Q: The target is large ribosomal subunit protein uL29 from Phycisphaerales, with this sequence: MKASEIKKLSDDQIAAEIKTTRRQIFDLRSQAVTEKLENPGQKSVLRRDVARLLTEKRQRDIAAKGA

The starting antibody Fv, numbered sequentially along each chain, is: VH: QVQLVQSGAEVKKPGSSVKVSCKASGGTFSSYLFSWVRQAPGQGLEWMGWIVAIYKKTNYAQKFQGRVIITADESSNTAYMELNSLKSEDTAVYYCAKSLEIVYLLSSPRSNVALGIWGQGTMVTVSS VL: DIVLTQTPLSLPVSLGDQASISCRSSQSVVDSDGNTYLHWYLQKPGQSPKLLIYKTSKRASGVPDRFSGSGSGTDFTLKISRVEAEDLGVYFCSQADQDLRITFGAGTKLELK

Co-folded model of the target and the binder:
Amino acid sequence: MKASEIKKLSDDQIAAEIKTTRRQIFDLRSQAVTEKLENPGQKSVLRRDVARLLTEKRQRDIAAKGA
Amino acid sequence: QVQLVQSGAEVKKPGSSVKVSCKASGGTFSSYLFSWVRQAPGQGLEWMGWIVAIYKKTNYAQKFQGRVIITADESSNTAYMELNSLKSEDTAVYYCAKSLEIVYLLSSPRSNVALGIWGQGTMVTVSS
Amino acid sequence: DIVLTQTPLSLPVSLGDQASISCRSSQSVVDSDGNTYLHWYLQKPGQSPKLLIYKTSKRASGVPDRFSGSGSGTDFTLKISRVEAEDLGVYFCSQADQDLRITFGAGTKLELK
Repeated sequence: MKASEIKKLSDDQIAAEIKTTRRQIFDLRSQAVTEKLENPGQKSVLRRDVARLLTEKRQRDIAAKGA
Repeated sequence: QVQLVQSGAEVKKPGSSVKVSCKASGGTFSSYLFSWVRQAPGQGLEWMGWIVAIYKKTNYAQKFQGRVIITADESSNTAYMELNSLKSEDTAVYYCAKSLEIVYLLSSPRSNVALGIWGQGTMVTVSS
Repeated sequence: DIVLTQTPLSLPVSLGDQASISCRSSQSVVDSDGNTYLHWYLQKPGQSPKLLIYKTSKRASGVPDRFSGSGSGTDFTLKISRVEAEDLGVYFCSQADQDLRITFGAGTKLELK
């Protein structure tokens, strides 16, 4: 997901997407314990998306404080 | 190993409804796309719709819009397909199938929803 | 929705032959990321379909290397280098668009002469 698309999300939407994406990383980790994943690179994509969402959230938290 | 186990064969009258279940074993459910595909006797595969439970999102083929309802129960790892107002041409084997990869709707690139695991199929016969 | 046209609809072969199955889409199935979301399934007699090839050329787990997929844009091909008896059945191409809406080709029956 592009950073420009993340900037269009509300604060509540960002929080929801962080929660959902973390749940998906957990699901992949749980699946990998019991079976071989067909696409092991999928977790890297999700980790990148979480990092981008957290960066935007932090920037918004800083802006709210400095106002 | 993940398996999809579907409910048993059904015989229905025209105008009635059918609800087919698809239980996923193996513990991972909510992040995958579960698709319903039917096959009339001697015919090809016809996509009906899918659900991704973690997003509470469905998508239906235009042909079935208004007649099909796809739902999921995350606590039981079970997807359901209900087809209403049955006709004789709805006689088919109904398959559920699980995507090979998880679906993440905010990600680029596009999610790969190739159907990696298929249920055994459920025969639904509609006759008067 | 995107229409997939398979040719031939029936492909009689002898064991050991090379087989080639074509799938043509009504619109380009290449995504803006350069990936092509075109897949191949095999349905053996009396069985559920099974995934063979995904994203044009990637073999699913357990699929022998005698199966290969290729193509781009609107034209896609599945090849079997040496047909074995276990390869008989109906082959379907399939695609998912940007909204993840799925369509299938009509199928190609691979059968003995």

A: Every structure and every effect on binding here is computed, with nothing measured in an assay.

Q: Does heavy Y104M make this antibody a better binder?

A: No, it's predicted to be no different, so the starting design remains the baseline. The tyrosine, in CDR-H3, rests against target V45 and L46, and methionine covers the same pair. That hydrophobic patch apparently has no special need for an aromatic ring or a hydroxyl.

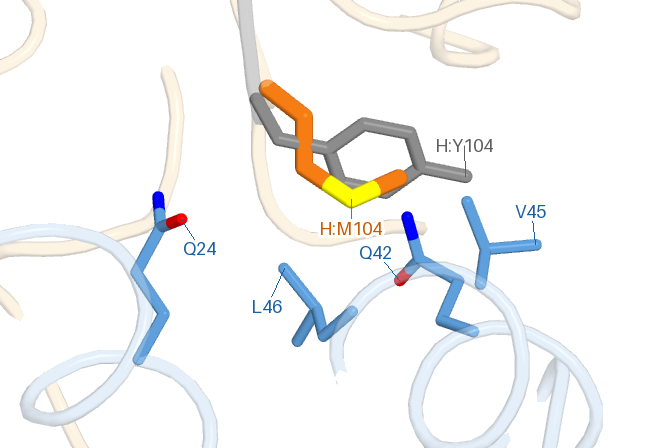
Heavy Y104M, with the old side chain in gray, the new one in orange, and target Q24, Q42, V45 and L46 in blue. In every panel, a dashed line is a polar contact in that particular model; the text follows the consensus of the predictions, so the two can differ.

Q: Could heavy I54A with heavy S107V give the binder a tighter hold on the target?

A: No, the predicted hold is looser, and neither change is kept. In CDR-H2, I54 lies against target T20, R23 and Q24, while S107 in CDR-H3 only grazes target M1. The variant can't be placed reliably, so its contacts are unknown. Shrinking the isoleucine plausibly removes useful packing, but the valine could share the blame.

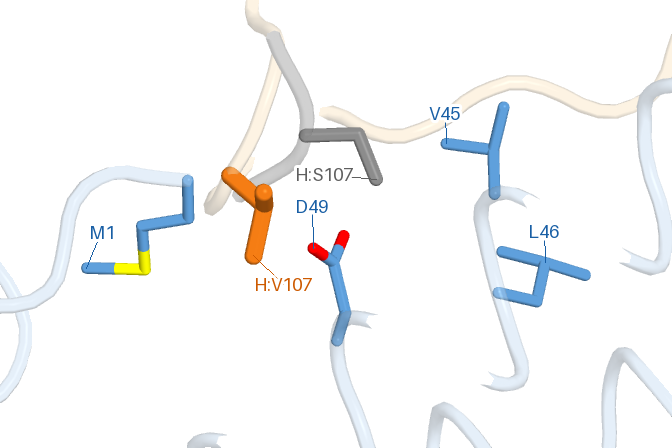
Heavy S107V, overlaid on the baseline pose, near target M1, V45, L46 and D49.

Q: Does heavy V103L weaken the interaction between binder and target?

A: No, the modelled interaction is essentially unaffected, and valine stays. This CDR-H3 residue hydrogen-bonds to target Q24 through its backbone, which leucine does too, probably explaining the tolerance. Neighboring heavy I102 loses its packing against target L46 at no evident cost.

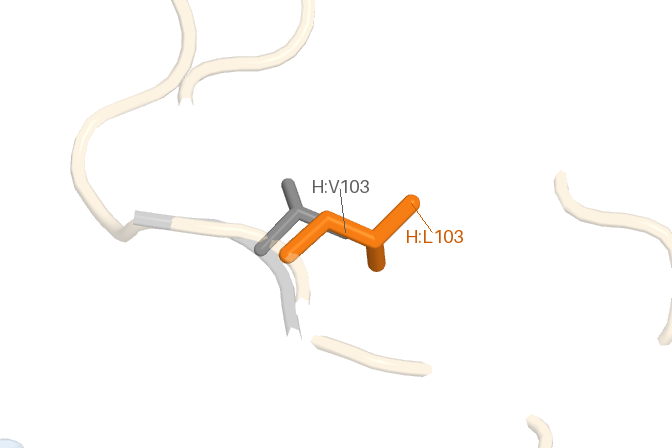
Heavy V103L, with no target residue near enough to draw.

Q: Is the antibody a better binder with heavy E101F?

A: No, it's predicted to bind about as well, so the baseline stands. The CDR-H3 glutamate hydrogen-bonds to target N39 and sits against N39 and Q42, whereas phenylalanine leans on target E38 in a shifted pose. Heavy Y55 gains a hydrogen bond to target Q24, and heavy I102 comes away from target L46. The gains and losses may simply cancel.

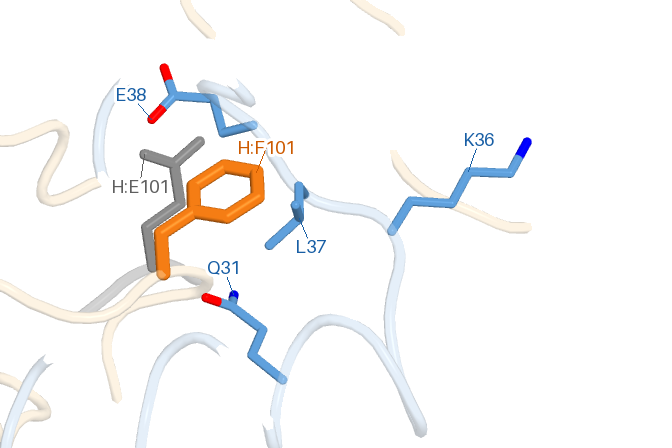
Heavy E101F, with the old binder overlaid on the new pose, near target Q31, K36, L37 and E38.

Q: Could heavy I102S tighten the binder's hold?

A: No, the computed hold loosens, and isoleucine stays. From CDR-H3 it nestles among target Q24, L28, Q42 and L46, with a backbone hydrogen bond to Q42. The serine variant has no trustworthy pose, but a small polar side chain is probably a poor substitute beside those leucines.

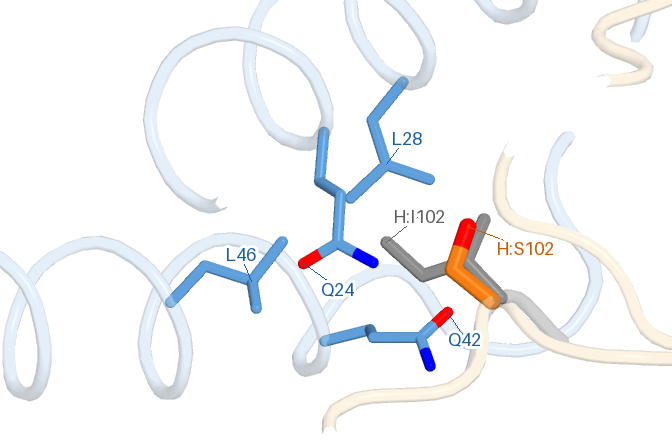
Heavy I102S, overlaid on the baseline pose, among target Q24, L28, Q42 and L46.

Q: Does heavy Y104P weaken the interaction?

A: No, predicted binding is essentially unchanged, and the baseline holds. Proline gives up the tyrosine's packing against target V45 and L46 and only brushes Q24, L46 and D49. Meanwhile heavy Y55 gains a hydrogen bond to target Q24, and heavy L105 settles against target E17, which may compensate.

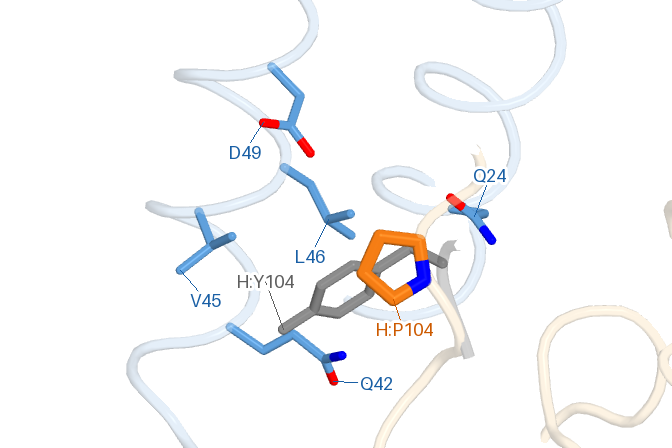
Heavy Y104P beside target Q24, Q42, V45, L46 and D49.

Q: Does heavy S108R make for a better binder?

A: No, the prediction is much the same, so serine is retained. This CDR-H3 residue skims target M1, and arginine finds no lasting partner. Its added charge seems to have nothing to act on.

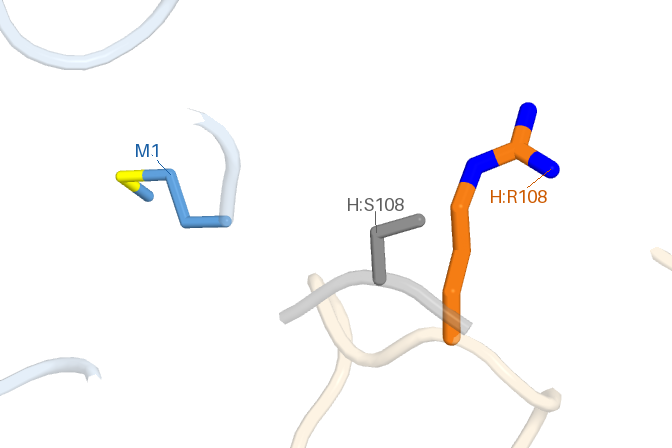
Heavy S108R near target M1.

Q: Could heavy L100K together with heavy I102V give a firmer grip?

A: No, the expected grip is looser, and both changes are dropped. In CDR-H3, L100 rests on target E38, and I102 sits among target Q24, L28, Q42 and L46. Lysine could in principle pair with the glutamate, but no dependable pose emerges to show it. Trimming heavy I102 may cost packing, as the serine result suggests, though the effects of these two changes can't be separated.

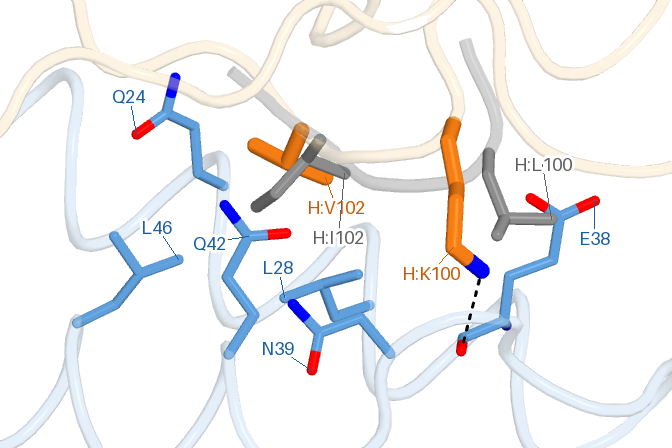
Heavy L100K and I102V with target Q24, L28, E38, N39, Q42 and L46.

Q: Does heavy S31D weaken the interaction with the target?

A: Yes, it weakens the predicted interaction, so serine stays. This CDR-H1 residue fits against target Q24, and the aspartate variant's placement is uncertain. One possible reason is that the larger, negatively charged side chain is unwelcome near target D27.

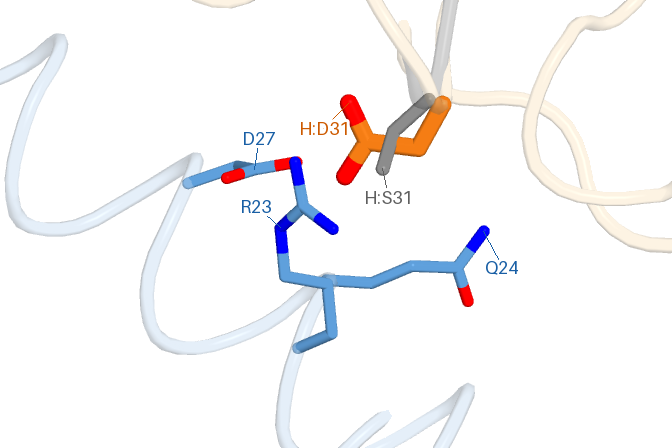
Heavy S31D, overlaid on the baseline pose, near target R23, Q24 and D27.

Q: Does heavy S107Y improve the binder?

A: No, it's no different in the predictions, and it isn't adopted. Serine hardly reaches target M1, and tyrosine makes only glancing contact with M1, E5 and E17. Extra reach without close packing appears to add little.

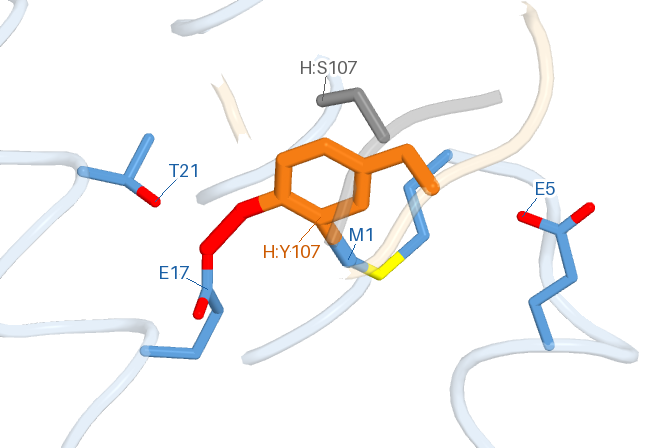
Heavy S107Y, with the old binder overlaid on the new pose, near target M1, E5, E17 and T21.

Q: Could heavy E101R give the binder a tighter hold?

A: Yes, the predicted hold is tighter, and this variant becomes the baseline. Where glutamate hydrogen-bonds to target N39, arginine bonds to the backbone of target E38 and lies along E38 and N39. The pose shifts: heavy V2 meets target E35, while heavy T28 rests on target S30 and uses its backbone to hydrogen-bond to E35. Heavy I102 loses its backbone bond to target Q42 and its packing against L46.

Phenylalanine also removes the negative charge here, without benefit. The gain therefore probably involves arginine's own features, a long hydrogen-bond donor with a positive charge beside an acidic stretch, or the pose that comes with them.

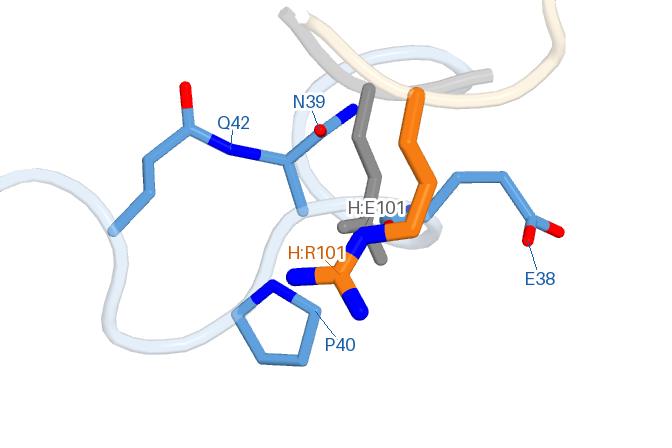
Heavy E101R beside target E38, N39, P40 and Q42.

Q: Do heavy A53P and light D99S weaken the interaction?

A: No, the modelled interaction tightens, and both join heavy E101R in the baseline. Heavy position 53 is in CDR-H2 and light position 99 in CDR-L3. Neither has a stable target contact before or after, so contacts don't explain the gain. Proline might stiffen the loop carrying heavy I54 and Y55, but neither change can be credited alone.

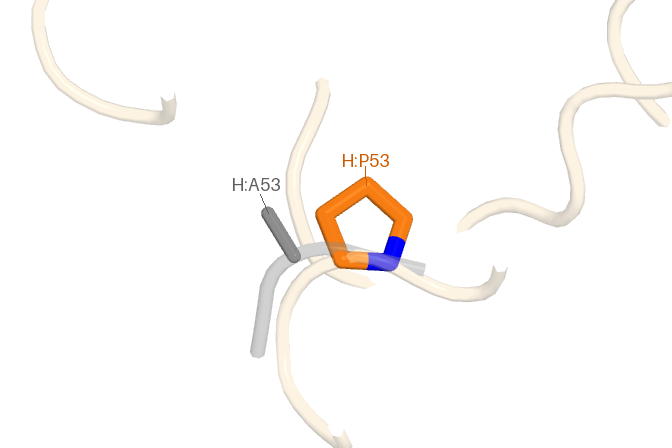
Heavy A53P, with no target residue close enough to show.

Q: Does heavy Y32M make this a better binder?

A: No, it's predicted to be a far worse one, and tyrosine stays. In the current baseline this CDR-H1 residue hydrogen-bonds to target Q31 and N39 and lies against E35. Methionine lacks both hydroxyl and ring, and merely grazes Q31 and E35.

Heavy T28 also slips off target S30 and Q31, and heavy I102 loses a backbone hydrogen bond to target N39. New packing of heavy L106 against target L9 and a backbone bond from light S61 to target E38 don't make up for it. The tyrosine seems to anchor this whole region.

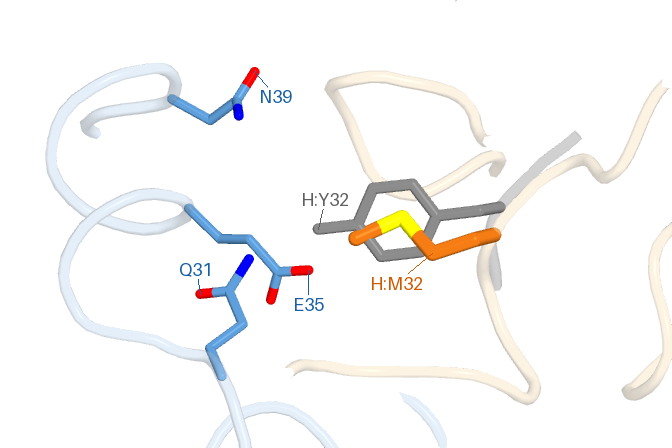
Heavy Y32M with target Q31, E35 and N39.

Q: Could heavy V113G strengthen the hold on the target?

A: Yes, the computed hold is tighter, and glycine enters the baseline. Neither residue at this CDR-H3 position keeps in touch with the target, but contacts change elsewhere in the loop. Heavy L105 gains a backbone-to-backbone hydrogen bond with target M1 and packing against L53, and heavy L106 reaches target R52. Heavy R101 loses its packing against target N39. Glycine's backbone freedom may let the loop seat its leucines better.

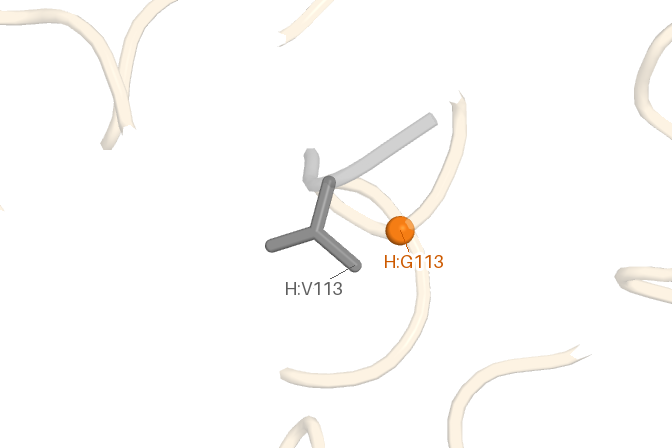
Heavy V113G, with no target residue within drawing range.

Q: Does combining heavy G26D with heavy L106M weaken the interaction?

A: Yes, predicted binding weakens, so neither is carried forward. In CDR-H1, glycine lightly touches target A32, while aspartate has no consistent contact. In CDR-H3, leucine lies against target M1, A3, I6, D49 and R52, and methionine trades R52 for K2 while keeping the rest. Branched leucine may fit better, or the CDR-H1 backbone may prefer glycine; this pairing can't tell which.

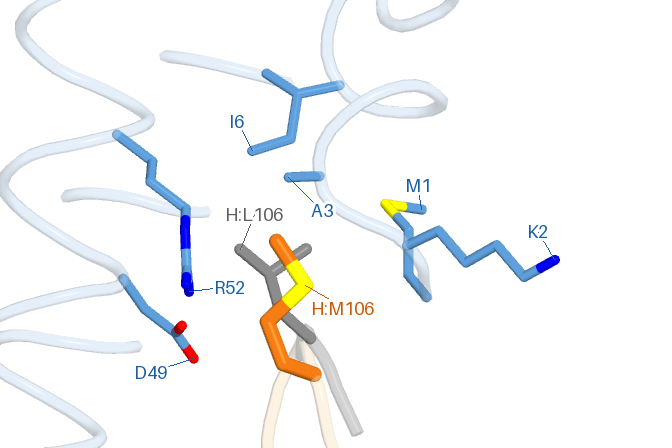
Heavy L106M among target M1, K2, A3, I6, D49 and R52.

Q: Which design comes out best overall?

A: The one carrying heavy A53P, E101R and V113G with light D99S, which is predicted to bind far better than the start: VH: QVQLVQSGAEVKKPGSSVKVSCKASGGTFSSYLFSWVRQAPGQGLEWMGWIVPIYKKTNYAQKFQGRVIITADESSNTAYMELNSLKSEDTAVYYCAKSLRIVYLLSSPRSNGALGIWGQGTMVTVSS VL: DIVLTQTPLSLPVSLGDQASISCRSSQSVVDSDGNTYLHWYLQKPGQSPKLLIYKTSKRASGVPDRFSGSGSGTDFTLKISRVEAEDLGVYFCSQADQSLRITFGAGTKLELK

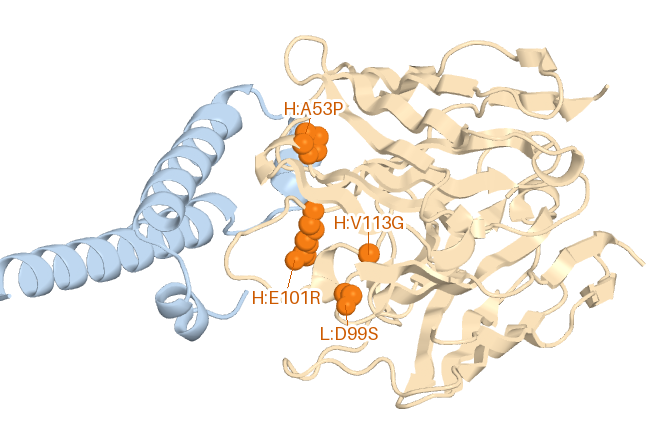
The final complex, with the target in pale blue, the binder in pale orange, and side chains that differ from the start as orange spheres.

Q: What does this target want from a binder?

A: The predictions favor an interface carried by the heavy chain. Around target Q31 to N39, they favor hydrogen-bonding and basic side chains: tyrosine at heavy 32 above all, and arginine at heavy 101. Heavy T28 and a salt bridge from heavy K98 also engage target E35, though neither is varied.

Along target T20 to Q24, they favor a small, neutral residue at heavy 31 and probably a bulky hydrophobic one at heavy 54. In CDR-H3, they favor isoleucine over serine at 102, while leucines 105 and 106 cover the target's N-terminal region and the helix bearing D49 to L53. Residues away from the target can matter too, as glycine at heavy 113 shows.

The changes at heavy 103, 104 and 108, and tyrosine at 107, make little predicted difference in the starting design. What the predictions discourage is giving up the tyrosine at heavy 32, putting an acid at heavy 31, or shrinking the hydrophobic side chain at heavy 102 and, less certainly, at heavy 54.